Biochemist: The target is a DUF2642 domain-containing protein from Bacillaceae: MNVKDFRRAAKRLLERQVVVDTTNQTYEGRLRAVEKDYITLCVMSCDHKYNEQIIIRIAEIVALSTL

The starting design is an antibody Fv: VH: EVQLVQSGAEVKKPGASVKVSCKASGYTFTIHRIHWVRQAPGQGLEWIGGIAALFDYAKYRRKFQGRVTMTADTSTSTVYMELSSLRSEDTAVYYCTRSDNNKPGSGLKYWGQGTLVTVSS VL: DVQVTQSPSSLSASVGDRVTITCRSSQSLDSGYGLNVLSWYLHKPGKAPQLLIYGISNRASGVPDRFSGSGSGTDFTLTISSLQPEDFATYYCLQNHGGLYTFGQGTKVEIK

In silico complex, binder last:
Amino acid sequence: MNVKDFRRAAKRLLERQVVVDTTNQTYEGRLRAVEKDYITLCVMSCDHKYNEQIIIRIAEIVALSTL
Amino acid sequence: EVQLVQSGAEVKKPGASVKVSCKASGYTFTIHRIHWVRQAPGQGLEWIGGIAALFDYAKYRRKFQGRVTMTADTSTSTVYMELSSLRSEDTAVYYCTRSDNNKPGSGLKYWGQGTLVTVSS
Amino acid sequence: DVQVTQSPSSLSASVGDRVTITCRSSQSLDSGYGLNVLSWYLHKPGKAPQLLIYGISNRASGVPDRFSGSGSGTDFTLTISSLQPEDFATYYCLQNHGGLYTFGQGTKVEIK
């Protein structure tokens, strides 16, 4: 899947709990942003005070879905 | 309402393959992951694998790697699980299942009716 | 390679008893990115499994409040505060670790 088609599909999942499979490992969290070449995922508490987000490069993503 | 409807019972000989279907309705098929779970007679539940339909990406339990293939057909909202090189211990009821997905750590809430696969000489 | 072990494998109990089932995993569910969760299921012969508890401690919709879940790290517990006739069944925990799912071997709850 090319990056444009990936970004379109991923945007349908914004703010949902997702599973992200990468070449290295699998993540679960809330999808916070879909950027040009990366996504951001909240993997723990995501309030404005204590925010734990990770950045995952789109090039490393092999699959994205709800759980 | 979410529904998962599976294909009917199968009787197979050792060494053959079986392909079980699971037709989904009541939700947006492409954004969800479908899992397959089986139970052999007198045994516990066993997770086989799961498929992210949009990406045609499947992940399998190691013991099934090389014998199982999961595929999806988005035009019919159907997933398939094919198990090859069947043995008598593969006799089981096979379920497709999907999570609720509304909360962190959602469990497998929606289940197909099950498909009995019997492997006998 | 996660191993999930339930205890006990079976138990006999009477209606009204408090029942406790434990589930232990070989790896912590609290560690790292790609956090994992544990869920509990009730299973009766001839029926599909029924989700009882998700996310360690949350009751699924329609599940009576006599069912509760707790735990952290490697040790998790399902408690039935007052066993009812419909609760005689086999119970399974399910761990999701890194997108790979592992059931415990099951706990059969039988009438005494």

How does it sit?

Structural biologist: The structures and outcomes here are all computed, and none has been measured. H: and L: mark the heavy and light chains, numbered sequentially; target residues have no prefix.

The heavy chain dominates. In CDR-H1, H:Ile31 rests on Leu13 and hydrogen-bonds through its backbone to Thr66, while H:Arg33 forms a salt bridge with Asp21. In CDR-H2, H:Phe55 covers a hydrophobic patch of Met1, Phe6, Ala63 and Leu64. CDR-H3 reaches Gln17, Glu28 and Leu67. Each step modifies the best design so far, the parent.

Biochemist: Would H:p.Arg33Met/H:p.Asn101Thr/H:p.Ser106Tyr/L:p.Leu35Arg bind better or worse than the start?

Structural biologist: Far worse, by prediction, with no reliable placement on the target. Methionine cannot reproduce H:Arg33's salt bridge to Asp21 or its hydrogen bond to Ser65. The other replaced residues make little contact, so that loss is a plausible cause, though the swaps aren't separated.

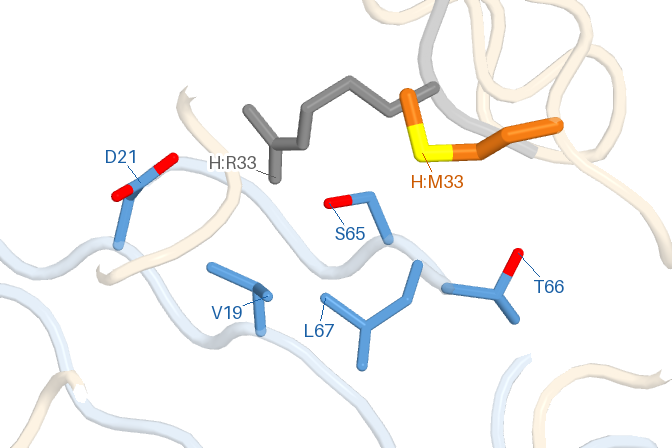
H:p.Arg33Met, with the old side chain gray, the new one orange, and target residues including Val19, Asp21 and Ser65 blue. Each close-up shows one of several predicted models, with close polar atoms joined by dashes; only those that persist from model to model count as bonds in the text.

Biochemist: After H:p.Arg33Phe alone, does the binder attach better?

Structural biologist: No, it is predicted to attach far less well, again without a trustworthy pose. Phenylalanine could offer Val19 a hydrophobic surface but has nothing polar for Asp21 or Ser65, suggesting that arginine's charged tip anchors this interface.

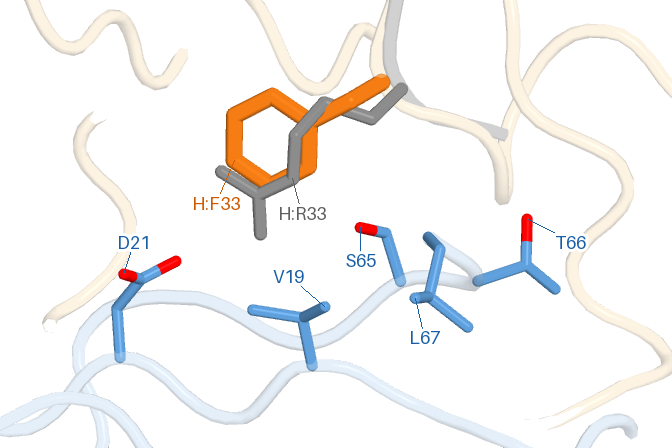
H:p.Arg33Phe laid onto the parent's pose, with Val19, Asp21 and Ser65.

Biochemist: If we introduce H:p.Leu54Tyr/H:p.Lys59Arg/H:p.Asn101Leu/H:p.Ser106Asp, should we expect improvement?

Structural biologist: No, expect a steep decline. In the parent, H:Leu54 touches Met1, and H:Lys59 pairs with Asp21 and hydrogen-bonds to Thr26. Larger replacements may fit poorly, but with no dependable pose the cause stays open.

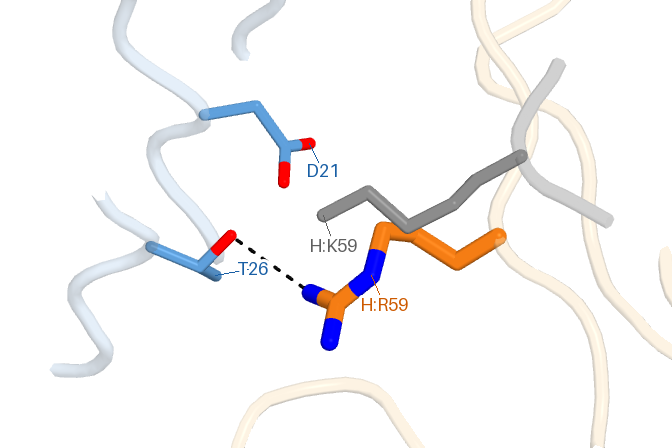
H:p.Lys59Arg with Asp21 and Thr26.

Biochemist: Would H:p.Ile31His bind better or worse than the parent?

Structural biologist: Neither; the prediction is about the same. Histidine still lies against Leu13, and the hydrogen bonds to Thr66 use the binder's backbone, which probably explains the tolerance. The parent stays.

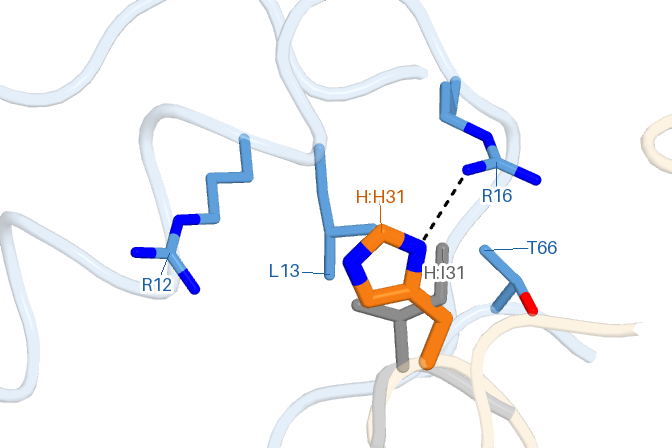
H:p.Ile31His with Arg12, Leu13, Arg16 and Thr66.

Biochemist: Does the binder attach better after H:p.Asn101Glu?

Structural biologist: Yes, it is predicted to attach better. This CDR-H3 asparagine has no consistent partner, whereas glutamate, longer and negatively charged, forms a salt bridge with Arg16. L:Tyr33 also shifts from Val43 to Gln25, but the new charge pair seems the likelier reason. This becomes the parent.

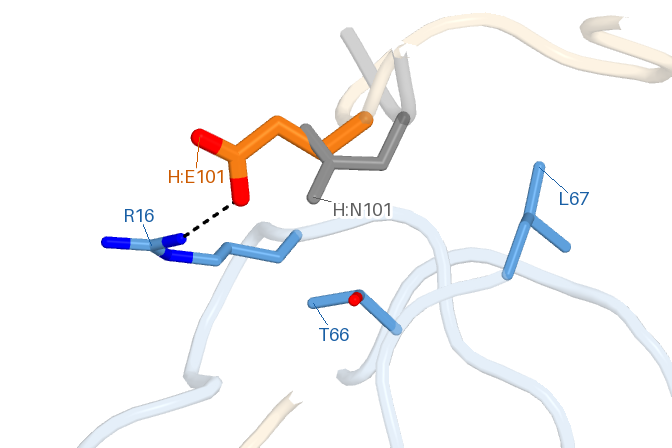
H:p.Asn101Glu with Arg16, Thr66 and Leu67.

Biochemist: Should we expect improvement from H:p.Ile31Asn/H:p.His32Gln/H:p.Phe55Trp/H:p.Gly105Ser?

Structural biologist: No, expect a large decline, with no convincing pose. The swaps alter residues contacting Leu13, Thr66, the hydrophobic patch and Glu28 all at once. Tryptophan might crowd the patch, or losing glycine might strain CDR-H3, but neither can be singled out.

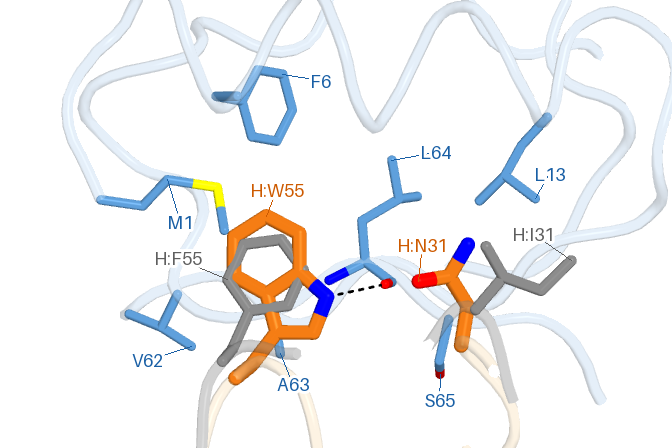
H:p.Phe55Trp/H:p.Ile31Asn with Met1, Phe6, Leu13, Ala63 and Leu64.

Biochemist: Would H:p.Ile31Glu bind better or worse?

Structural biologist: Better, according to the prediction. Glutamate keeps the Leu13 contact and the backbone bonds to Thr66, and adds salt bridges with Arg12 and Arg16. Since histidine makes little difference here, negative charge is probably what helps. The swap joins H:Glu101 in the parent.

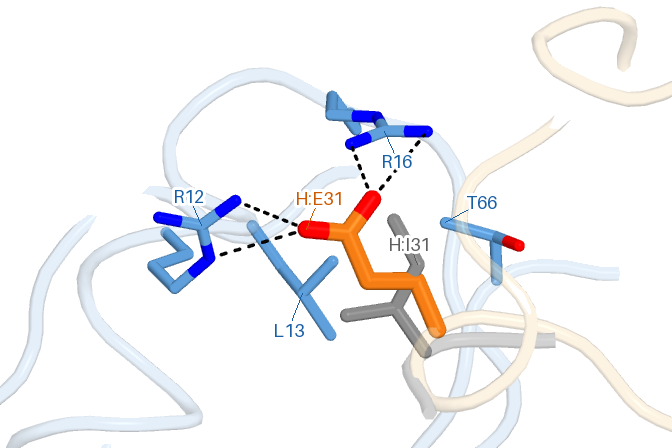
H:p.Ile31Glu with Arg12, Leu13, Arg16 and Thr66.

Biochemist: After L:p.Asn96Arg, does it attach better?

Structural biologist: No, predicted binding is about as before. Arginine gives this previously unengaged CDR-L3 position a salt bridge with Glu28. However, H:Gly105 loses its backbone bond to Glu28, and H:Arg33 loses some contact with Val19 and Ser65. Gain and losses may cancel, and the parent is unchanged.

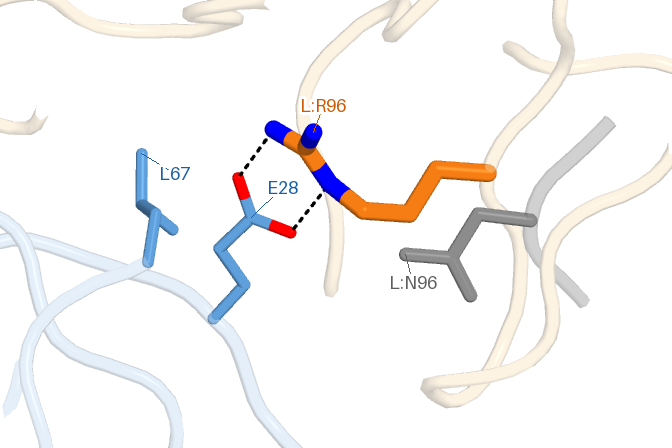
L:p.Asn96Arg with Glu28 and Leu67.

Biochemist: If we introduce H:p.Glu31Asn, should the binder improve?

Structural biologist: No, expect a decline. The shorter, neutral asparagine retains Leu13 and Thr66 but gives up the salt bridges to Arg12 and Arg16, supporting the case for charge. H:Glu31 stays.

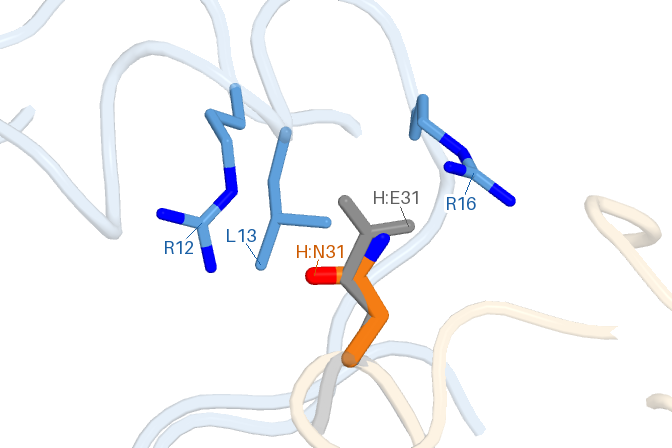
H:p.Glu31Asn with Arg12, Leu13 and Arg16.

Biochemist: Would H:p.Glu31Asn/H:p.Asn102Val/L:p.Tyr33Pro/L:p.Leu35Tyr bind better or worse?

Structural biologist: Far worse, as modelled. The same salt bridges disappear, and CDR-L1 loses the packing of L:Tyr33 against Val43 and Ile54 and of L:Leu35 against Tyr27 and Glu28. The drop exceeds that of H:p.Glu31Asn alone, so the other swaps probably add harm collectively.

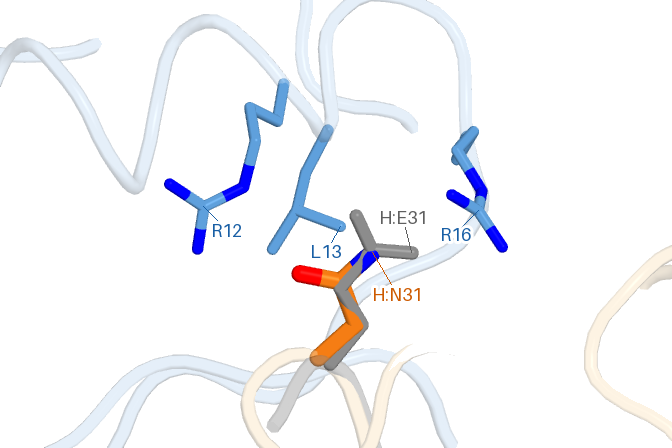
H:p.Glu31Asn with the target's Arg12, Leu13 and Arg16.

Biochemist: Does it attach better after H:p.Phe55His/H:p.Tyr57Pro/H:p.Pro104Ile/L:p.Gly98Val?

Structural biologist: No, it is predicted to attach far less well, and its placement is uncertain. Histidine is more polar than H:Phe55, and proline cannot supply the ring that H:Tyr57 lays across Asp21, Val62 and Ala63. H:Pro104's contact with Gln17 and L:Gly98's backbone bond to Thr26 are also at risk. Any of these could contribute.

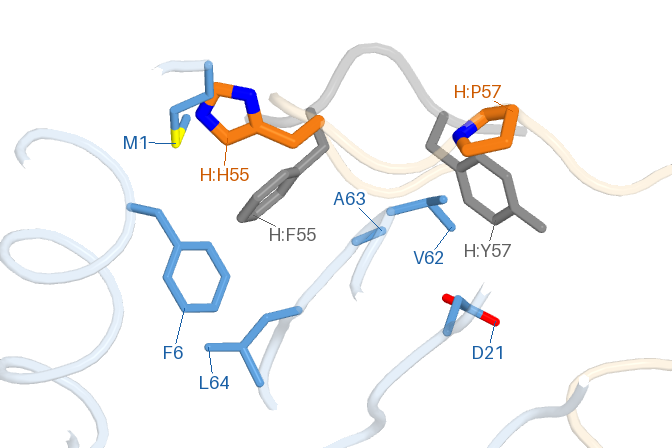
H:p.Phe55His/H:p.Tyr57Pro laid onto the parent's pose, with Phe6, Asp21, Val62 and Ala63.

Biochemist: Should we expect improvement with H:p.Asp56Gly/H:p.Ser99Tyr/L:p.Leu35Tyr/L:p.Asn96Arg?

Structural biologist: Yes, improvement is expected. H:Tyr99 loses serine's hydrogen bond to the Leu67 backbone but still lies against that residue, now joined by L:Arg96 and H:Arg33. L:Arg96 also pairs with Glu28. Meanwhile, L:Tyr35 only grazes the target, H:Gly56 has no steady partner, and H:Lys59 loses its salt bridge to Asp21.

Enclosing the hydrophobic Leu67 may explain the gain. L:p.Asn96Arg alone is neutral and the others aren't isolated, so credit goes to the combination, and all four swaps enter the parent.

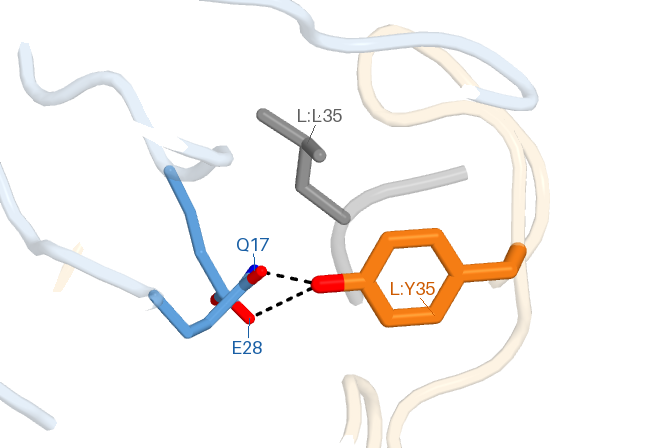
L:p.Leu35Tyr with Gln17 and Glu28, the old binder laid onto the new pose.

Biochemist: Would H:p.Phe55Arg bind better or worse than this parent?

Structural biologist: Far worse, by prediction. Arginine still touches Phe6 and finds a hydrogen bond to the Ile61 backbone, but abandons Met1, Ala63 and Leu64. A flexible, charged side chain appears to be a poor substitute for an aromatic ring on this greasy surface.

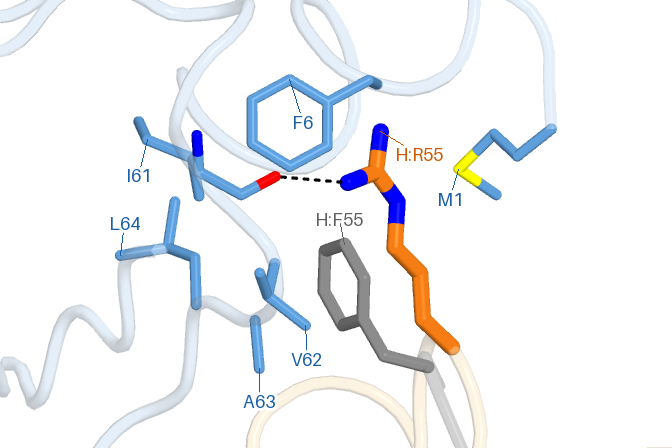
H:p.Phe55Arg with Met1, Phe6, Ile61, Ala63 and Leu64.

Biochemist: After L:p.Tyr33Asn, does the binder attach better?

Structural biologist: No, computed binding is about as before. The tyrosine rests on Tyr27 and Glu28 in this parent, while asparagine makes no lasting contact. That ring changes partners between designs, so its packing probably matters little. The parent keeps tyrosine.

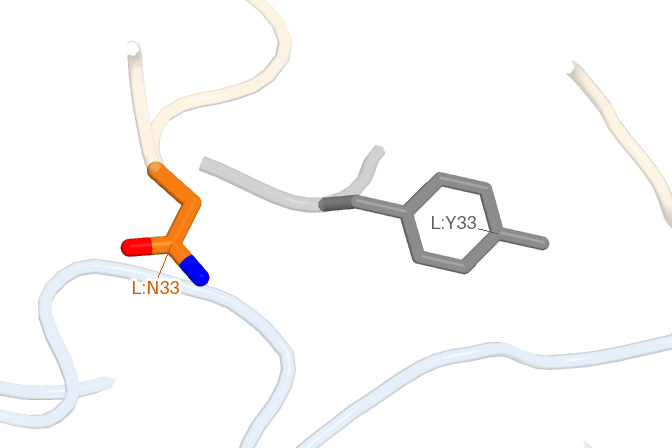
L:p.Tyr33Asn, the old binder laid onto the new pose, with no target residue near enough to draw.

Biochemist: If we introduce H:p.Glu31Leu/H:p.Arg33Gly/H:p.Ala52Ser/L:p.Arg96Leu, should we expect improvement?

Structural biologist: No, expect a large decline. The replaced residues surrender their salt bridges to Arg12, Arg16, Asp21 and Glu28. CDR-H1 also settles differently, with H:His32 leaving Thr66 for Arg16 and H:Gly33 bonding through its backbone to Thr66 and Leu67. The new hydrogen bonds apparently cannot offset the combined losses.

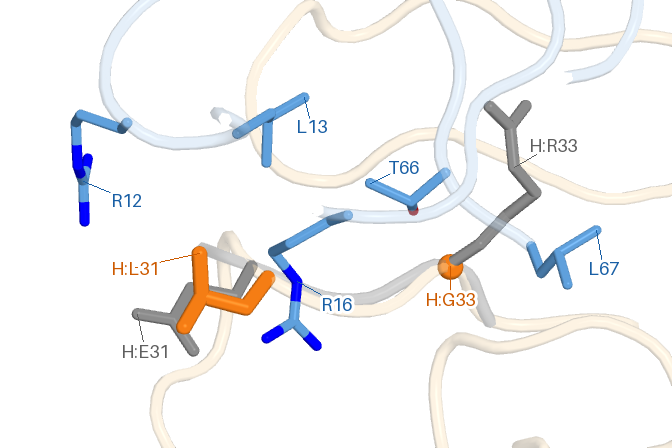
H:p.Glu31Leu/H:p.Arg33Gly with Arg12, Arg16, Thr66 and Leu67, the old binder laid onto the new pose.

Biochemist: Would H:p.Glu31Gln/H:p.His32Thr/H:p.Phe55Met/H:p.Lys59His bind better or worse?

Structural biologist: Far worse, as predicted. Glutamine has glutamate's shape but lacks its salt bridges, threonine loses H:His32's hydrogen bond to Thr66, and methionine keeps Phe6 and Ala63 but misses Met1 and Leu64. H:His59 does hydrogen-bond to Asp21 and Thr26, yet the losses probably add up.

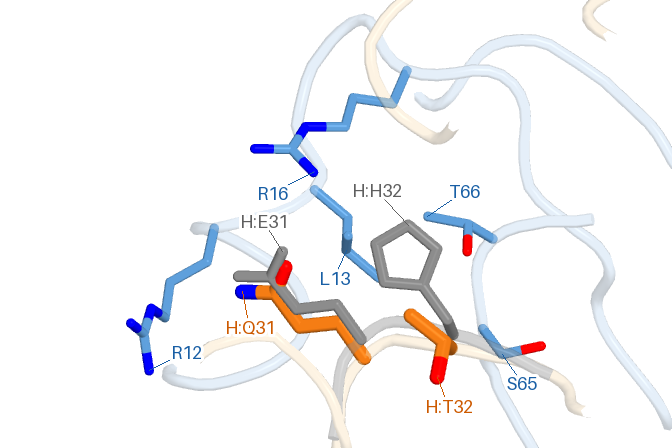
H:p.Glu31Gln/H:p.His32Thr with Arg12, Leu13, Arg16, Ser65 and Thr66.

Biochemist: Which design comes out best overall?

Structural biologist: The one carrying H:p.Ile31Glu/H:p.Asp56Gly/H:p.Ser99Tyr/H:p.Asn101Glu/L:p.Leu35Tyr/L:p.Asn96Arg. It has a confidently modelled interface and is predicted to bind far better than the start. Its sequence is: VH: EVQLVQSGAEVKKPGASVKVSCKASGYTFTEHRIHWVRQAPGQGLEWIGGIAALFGYAKYRRKFQGRVTMTADTSTSTVYMELSSLRSEDTAVYYCTRYDENKPGSGLKYWGQGTLVTVSS VL: DVQVTQSPSSLSASVGDRVTITCRSSQSLDSGYGYNVLSWYLHKPGKAPQLLIYGISNRASGVPDRFSGSGSGTDFTLTISSLQPEDFATYYCLQRHGGLYTFGQGTKVEIK

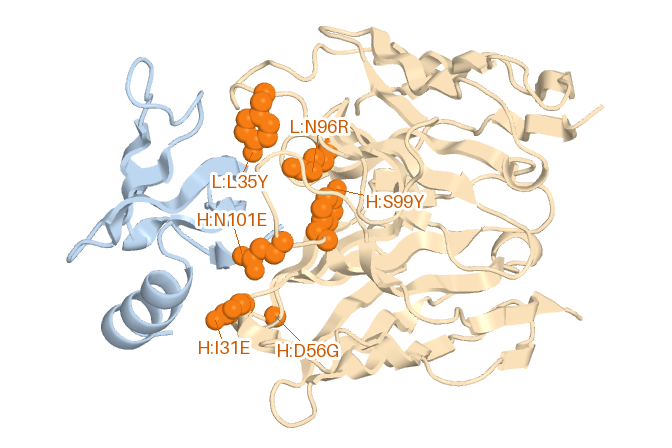
The final complex, with the target pale blue, the binder pale orange, and side chains that differ from the start as orange spheres.

Biochemist: So what does this target want from a binder?

Structural biologist: The predictions favor matched charges alongside hydrophobic packing. Single swaps give the clearest support to H:Arg33 facing Asp21 and Ser65, H:Phe55 covering the patch around Phe6, H:Glu31 meeting Arg12 and Arg16, and H:Glu101 meeting Arg16.

Less directly, they favor preserving CDR-H1's hydrogen bonds to Thr66 and surrounding Leu67 with large side chains such as H:Tyr99 and L:Arg96, while L:Tyr33's ring looks dispensable. They argue against neutralizing H:Glu31, replacing H:Arg33 with something nonpolar, or putting a positive charge where H:Phe55 sits.